The target is a helix-turn-helix transcriptional regulator from Aromatoleum: MDTAMHEAATSKVITLSPQAEAAIVFWSAPMDSMHTAQTVCAVTGMAFNTLTNWRSQGEGPKSVRRGGRAYYRKSDVLAWMQGE

The starting binder is an antibody Fv: VH: EVQLVQSGAEVKKPGESLRISCKGSGYTFSYYSLEWVRQMPGKGLEWMGDIYPHSSLTNYSPSFQGHVTISADKSISTAYLQWSSLKASDTAMYYCARISVSEGFSLAYWGQGTLVTVSS VL: DIVMTQTPLSLPVTPGEPASISCKSSQSLYSEDLELNLLTWYLQKPGQSPQLLIYWASNRASGVPDRFSGSGSGTDFTLKISRVEAEDVGVYYCQNRLKNPLTFGQGTKLEIK

The site is largely helical. At its center, a target loop from Gly45 to Ala47 runs between Thr44 and a helix carrying Phe48, Asn49, Thr50, Asn53, Trp54 and Arg55. Around these lie Gln19, Gln38, Arg69, Trp80 and Met81. The VH loops meet the central loop and its surroundings, while the VL loops gather around Phe48, Asn49 and Arg69.

Binder residues always carry VH or VL, and unlabelled residues belong to the target. Numbering is sequential along each chain, with no antibody scheme. All structures and binding changes here come from a model's assessment of each mutant's interface, so they are computed rather than measured. Each mutant is built on and compared with the working design, the best so far, which at first is the starting Fv.

What happens with VH Tyr31→Arg, which puts a positive charge in CDR-H1?

Prediction: The modelled interface is essentially unchanged, and the edit is not kept. The tyrosine only grazes Thr44, Gly45 and Met46, while the arginine hydrogen bonds to the backbone of Val43. A new bond need not be a net gain, perhaps because a flexible side chain gives up freedom and water to make it.

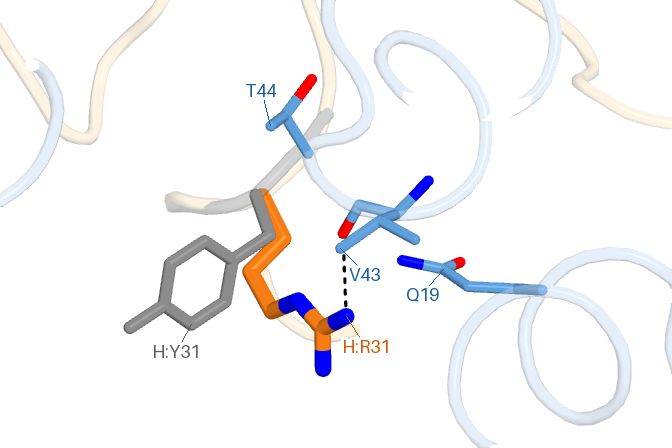
VH Tyr31→Arg, with the old side chain in gray, the new one in orange and target residues Gln19, Val43 and Thr44 in blue. The close-ups each come from a single predicted structure, whose polar contacts are dashed; the text follows the consensus of the predictions, so the two can differ.

How does CDR-H3 respond to VH Val101→Phe together with VH Phe105→Lys?

Prediction: The mutant underperforms badly in silico and is set aside. In the working design, VH Val101 rests against Gln19 and Ala42, and VH Phe105 against Gln38, Cys41 and Phe48. The mutant cannot be placed reliably on the target. Crowding at the first position and a charge replacing nonpolar packing at the second are both plausible causes, but the pair does not separate them.

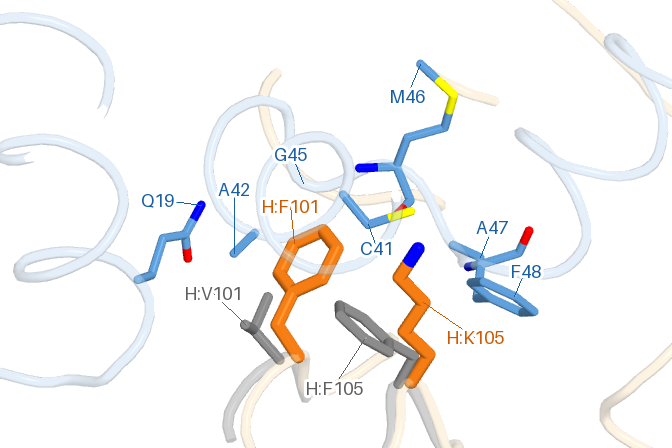
VH Val101→Phe and VH Phe105→Lys, laid onto the earlier pose near Gln19, Cys41, Ala42 and Phe48.

What does a larger side chain do in CDR-H1, with VH Ser33→Leu?

Prediction: Predicted affinity decreases sharply, so serine stays. VH Ser33 makes a backbone-to-backbone hydrogen bond with Gly45 and also bonds to the backbone of Ala47. With leucine, no dependable binding arrangement emerges. The chains approach closely here, and a branched side chain with no hydroxyl probably both loses a bond and pushes them apart.

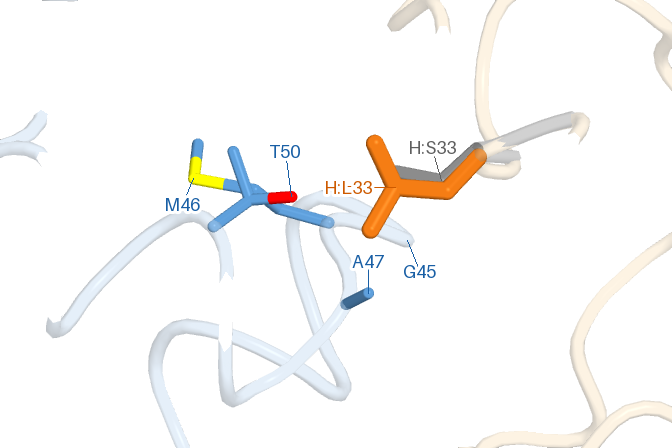
VH Ser33→Leu, overlaid on the earlier pose with Gly45, Met46, Ala47 and Thr50.

And if VH Ser33→Leu comes with VL Leu98→Gln in CDR-L3?

Prediction: The modelled interface again deteriorates severely, and neither edit is kept. VL Leu98 has only glancing contact with Asn49 and Thr52, and the mutant's placement is too uncertain to show what glutamine does. The VH edit alone is enough for a large loss, so we learn only that glutamine does not rescue it.

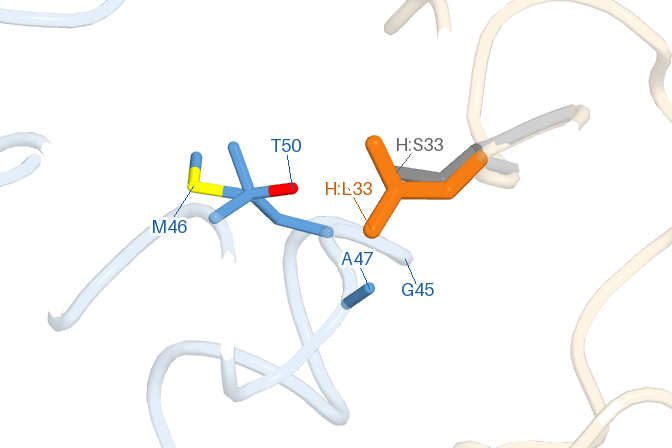
The VH Ser33→Leu edit of this pair, set on the earlier pose beside Gly45, Met46, Ala47 and Thr50.

What follows from trimming a CDR-H2 side chain with VH His54→Ala?

Prediction: Predicted affinity holds about level, and the working design keeps histidine. The ring lies against Met81, whereas alanine makes no consistent contact with the target. That patch of packing seems to contribute little in this design.

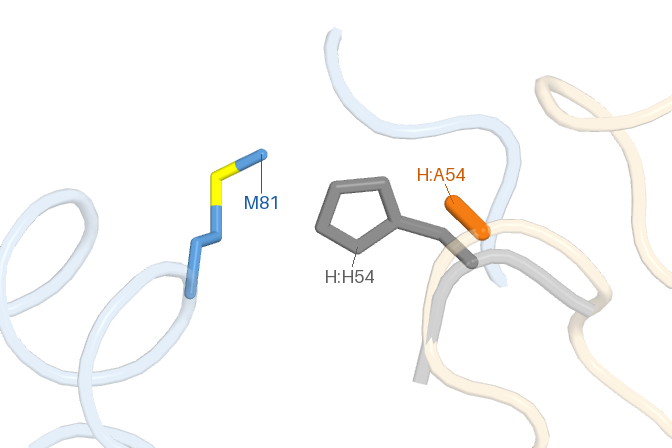
VH His54→Ala next to Met81.

Suppose we combine VH Tyr31→Phe in CDR-H1 with VH Ser56→Gly in CDR-H2?

Prediction: The mutant roughly matches the working design in silico and is not adopted. Phenylalanine brushes Asp2, Thr44 and Gly45, much as tyrosine brushes the central loop. Neither serine nor glycine at VH position 56 holds a contact with the target, so both lost hydroxyls appear dispensable.

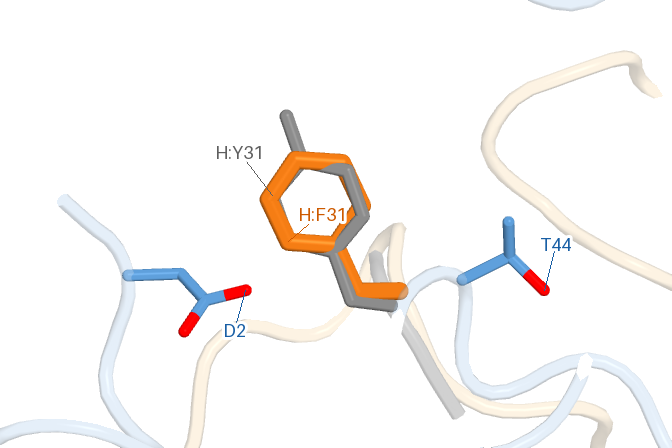
VH Tyr31→Phe with Asp2 and Thr44.

What about VH Tyr52→Ser, which keeps a hydroxyl in CDR-H2 on a shorter side chain?

Prediction: The modelled interface deteriorates, and tyrosine is retained. VH Tyr52 packs against Thr44 and Met46 and hydrogen bonds to the Thr44 backbone. The mutant has no trustworthy pose, but serine is presumably too short to supply either the packing or that bond.

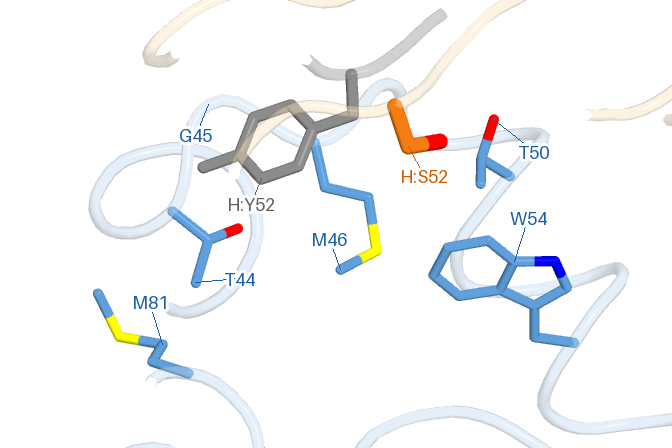
VH Tyr52→Ser among Thr44, Gly45, Met46, Thr50, Trp54 and Met81.

What if the ring stays and the hydroxyl goes, as in VH Tyr52→Phe?

Prediction: Predicted affinity decreases here too, and the edit is dropped. Phenylalanine could in principle pack as tyrosine does, but it cannot bond to the Thr44 backbone, and the model finds no convincing placement. Together, the two mutants suggest that this position needs a hydroxyl held out at the length of a ring.

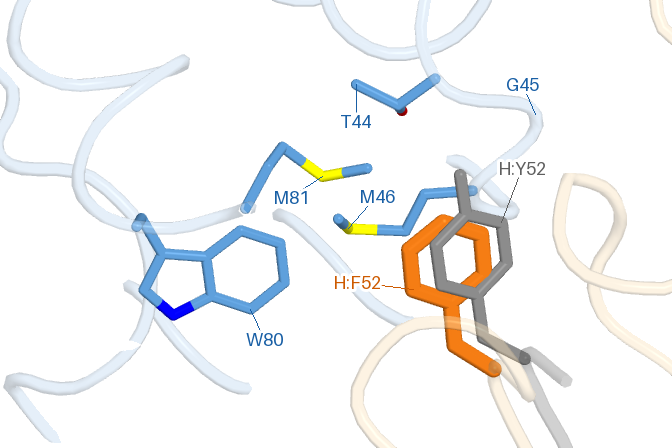
VH Tyr52→Phe among Thr44, Gly45, Met46, Trp80 and Met81.

How does the binder fare with VL Asp33→Gly in CDR-L1 and VL Leu102→Pro in CDR-L3?

Prediction: It underperforms by a wide margin in silico, and both edits are discarded. VL Asp33 forms a salt bridge with Arg55, packs against Ala37 and Phe48, bonds to the Ala70 backbone and uses its own backbone to bond to Arg69. VL Leu102 sits against Asn49. The mutant yields no reliable complex. Glycine removes the carboxylate and proline constrains the backbone, so either or both could be responsible.

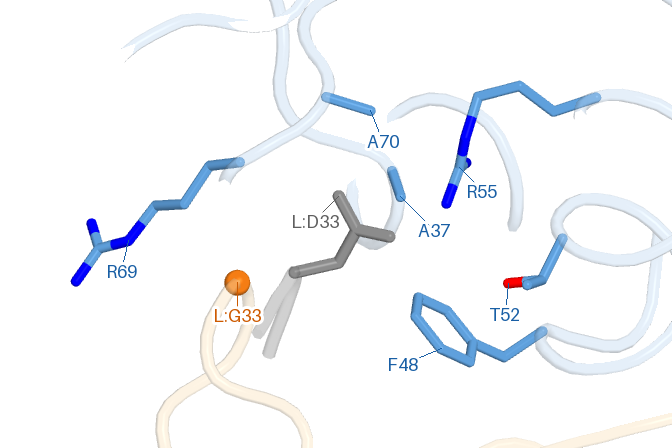
VL Asp33→Gly with Ala37, Phe48, Thr52, Arg55, Arg69 and Ala70.

What comes of VH Glu35→Pro in CDR-H1 paired with VL Leu102→Phe?

Prediction: There is a large decrease in predicted affinity, and the working design stands. VH Glu35 just reaches Ala47 and Asn49, and VL Leu102 packs against that same asparagine. The mutant's position on the target is unresolved. Proline may disturb the backbone supporting CDR-H1, or phenylalanine may crowd Asn49, but neither edit is tested alone.

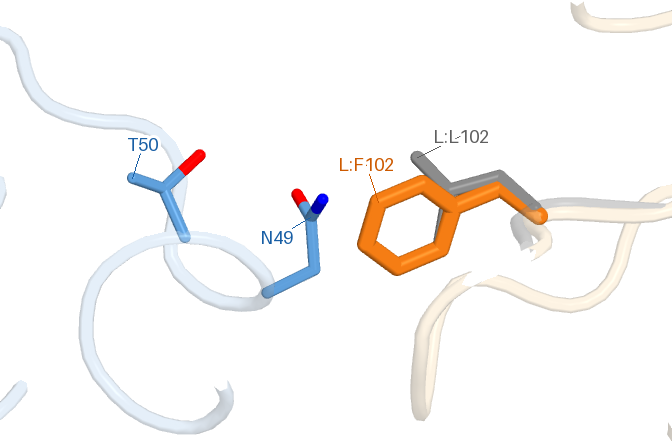
VL Leu102→Phe, superimposed on the earlier pose near Asn49 and Thr50.

What do you expect from VL Arg97→Ile, which removes a charge from CDR-L3?

Prediction: The modelled interface deteriorates greatly, so arginine remains. VL Arg97 only skims Ala47 and Asn49, yet with isoleucine the model cannot settle on a pose. Those light contacts do not explain the loss. The arginine might help hold the neighboring binder loops in shape.

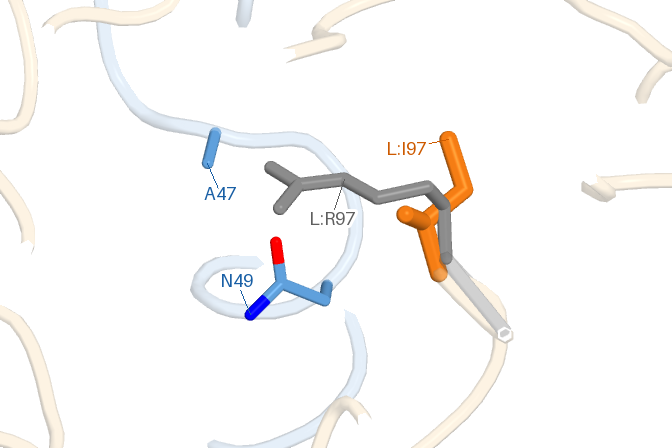
VL Arg97→Ile, laid onto the earlier pose beside Ala47 and Asn49.

Further along that loop, what does VL Asn100→Thr do?

Prediction: Predicted affinity increases, and this mutant becomes the working design. Threonine keeps the hydrogen bond to Asn49 but gives up asparagine's packing against Asn53. Elsewhere, VH Ser33 now packs against Ala47, VH Leu57 meets Thr50, and the hydrogen bond to Thr50 passes from VH Asp50 to VH Asn59. VH Phe105 loses contact with Phe48, as does VL Glu32 with Gly68. The benefit may come from a compact polar residue letting the whole interface resettle.

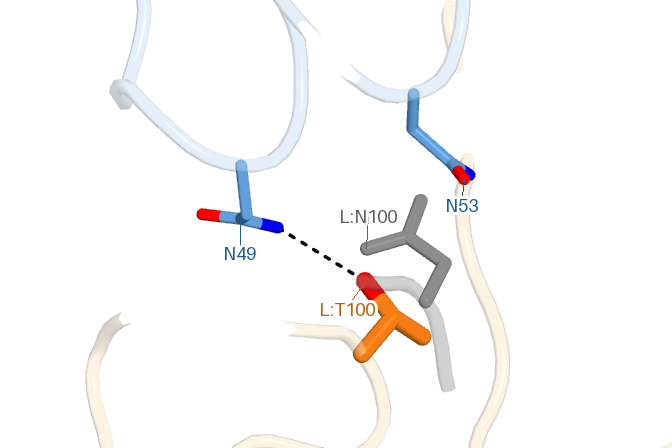
VL Asn100→Thr with Asn49 and Asn53.

On this background, how does VH His54→Arg behave?

Prediction: It underperforms in silico and is not carried forward. Histidine now both packs against Met81 and bonds to its backbone, while arginine keeps only the packing. Also lost are the contact of VH Tyr31 with Met81 and the hydrogen bonds from VH Asn59 to Trp54 and from VL Thr100 to Asn49. Since alanine is tolerated in the starting design, arginine's length or charge may matter more than the missing ring.

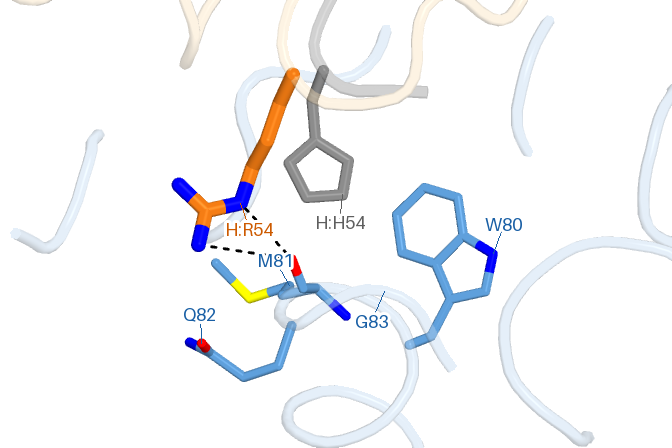
VH His54→Arg beside Trp80, Met81, Gln82 and Gly83.

What is the effect of VH Thr58→Tyr in CDR-H2 with VL Trp56→Phe in CDR-L2?

Prediction: The modelled interface improves, and both edits enter the working design. Before and after, VH position 58 only grazes Trp54, and VL position 56 only grazes Gln19 and Gln38. The new contacts lie near the target's N-terminus, where VH Thr28 hydrogen bonds to Glu7 and VH Tyr32 packs against Ala4. Meanwhile VH Val101 leaves Gln19, and VL Thr100 loses its bond to Asn49. The effect looks indirect, and neither edit can take the credit alone.

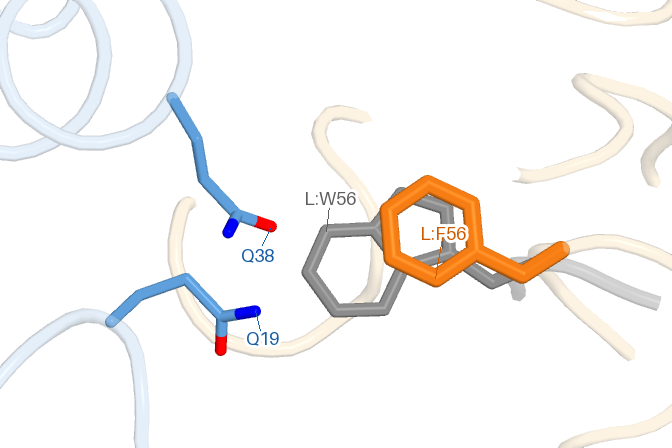
VL Trp56→Phe near Gln19 and Gln38.

Where do VH Tyr32→Arg in CDR-H1 and VL Ser31→Tyr in CDR-L1 take us?

Prediction: Predicted affinity decreases, and the pair is left behind. VH Tyr32 packs against and hydrogen bonds to Ala4 and Glu7. Arginine instead bonds to Thr3, lies against Thr3 and Gly45, and forms a salt bridge with Glu7. VL position 31 touches Phe48 either way. Other contacts appear, including a salt bridge from VH Arg98 to Glu7, but VH Thr28 loses its bonds to Glu7 and VH Ser33 its packing against Ala47. The added ion pairs apparently do not repay what is displaced, though we cannot say which edit is at fault.

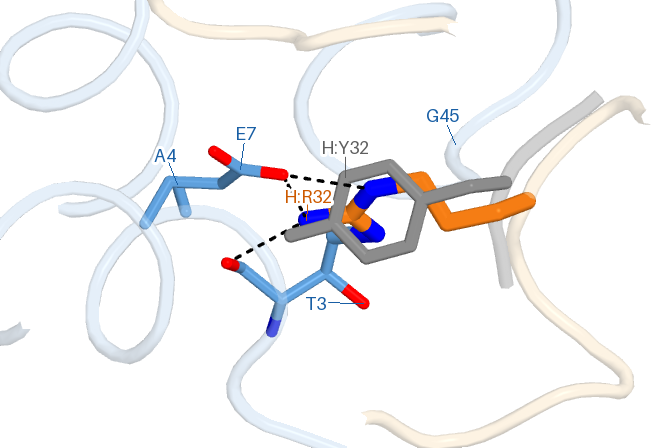
VH Tyr32→Arg with Thr3, Ala4, Glu7 and Gly45.

What happens when VL Glu35→Gln turns an acid in CDR-L1 into an amide?

Prediction: The mutant outperforms the working design in silico and replaces it. Glutamate forms a salt bridge with Arg69, whereas glutamine hydrogen bonds to that arginine and packs against it. A neutral amide is cheaper to pull out of water than a carboxylate, which may make it the more suitable partner here.

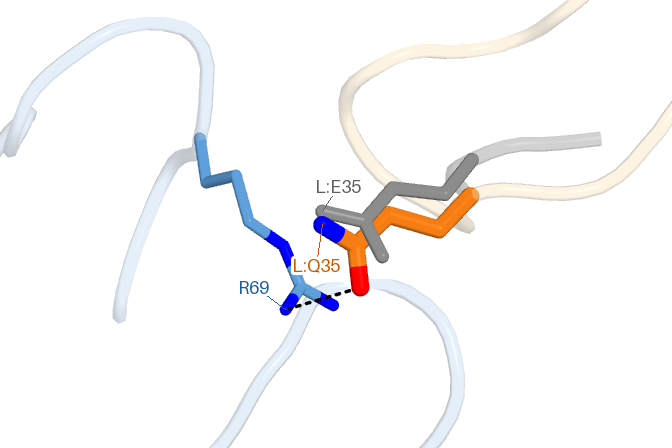
VL Glu35→Gln facing Arg69.

How does VH Tyr31→Arg fare now, alongside VH Ser100→Gly in CDR-H3?

Prediction: The modelled interface improves, and both edits are kept. Tyrosine's packing against Met81 gives way to faint arginine contacts with Thr44, Gly45 and Met81. VH position 100 makes no lasting target contact in either form, but its neighbors gain some: VH Ile99 packs against Gly45, and VH Ser102 bonds to Ser17. Glycine may let the loop adjust. Still, the arginine edit is neutral alone only as tested on an earlier background, so the gain belongs to the pair.

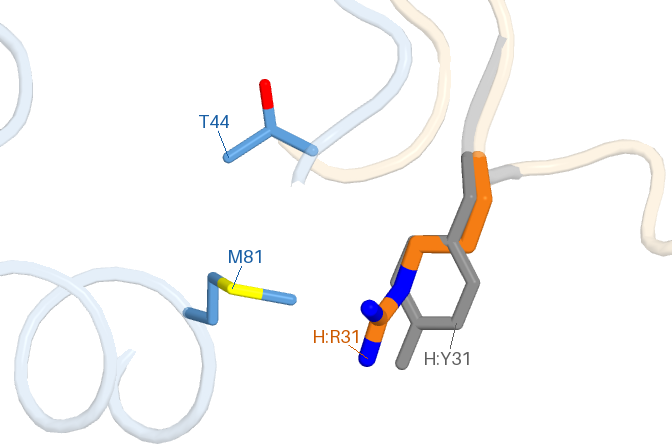
VH Tyr31→Arg near Thr44 and Met81.

The best design overall carries VH Tyr31→Arg, VH Thr58→Tyr, VH Ser100→Gly, VL Glu35→Gln, VL Trp56→Phe and VL Asn100→Thr. It far outperforms the starting Fv in silico, and its interface is predicted with confidence.

Its sequence is: VH: EVQLVQSGAEVKKPGESLRISCKGSGYTFSRYSLEWVRQMPGKGLEWMGDIYPHSSLYNYSPSFQGHVTISADKSISTAYLQWSSLKASDTAMYYCARIGVSEGFSLAYWGQGTLVTVSS VL: DIVMTQTPLSLPVTPGEPASISCKSSQSLYSEDLQLNLLTWYLQKPGQSPQLLIYFASNRASGVPDRFSGSGSGTDFTLKISRVEAEDVGVYYCQNRLKTPLTFGQGTKLEIK

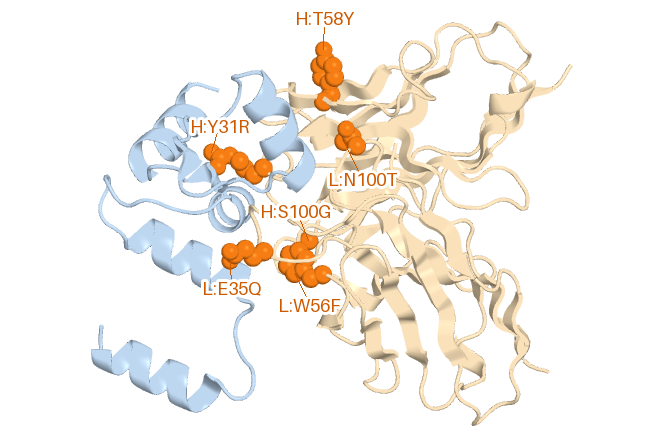
The whole final complex, with the target in pale blue, the binder in pale orange and the side chains that differ from the start as orange spheres.

So what does this target want from a binder? Along Thr44 to Ala47, the predictions favor hydrogen bonds to the target's backbone, made by a small serine at VH 33 and by a tyrosine, with both ring and hydroxyl, at VH 52. Near Asn49 they favor arginine at VL 97, despite its sparse contacts, and a compact threonine at VL 100. Against Arg69 they prefer neutral glutamine to glutamate at VL 35.

On the weaker evidence of paired edits, they favor keeping the nonpolar packing of VH Val101, VH Phe105 and VL Leu102, and the carboxylate of VL Asp33 at Arg55. Further gains come from lightly engaged positions, with VH Tyr58 alongside VL Phe56 and VH Arg31 alongside VH Gly100.

The predictions argue against bulk at VH 33, arginine at VH 54 and, less certainly, arginine at VH 32 or proline at VH 35 and VL 102. They also caution against judging an edit by its own contacts, since the modelled interface can improve when a salt bridge goes and deteriorate when one arrives.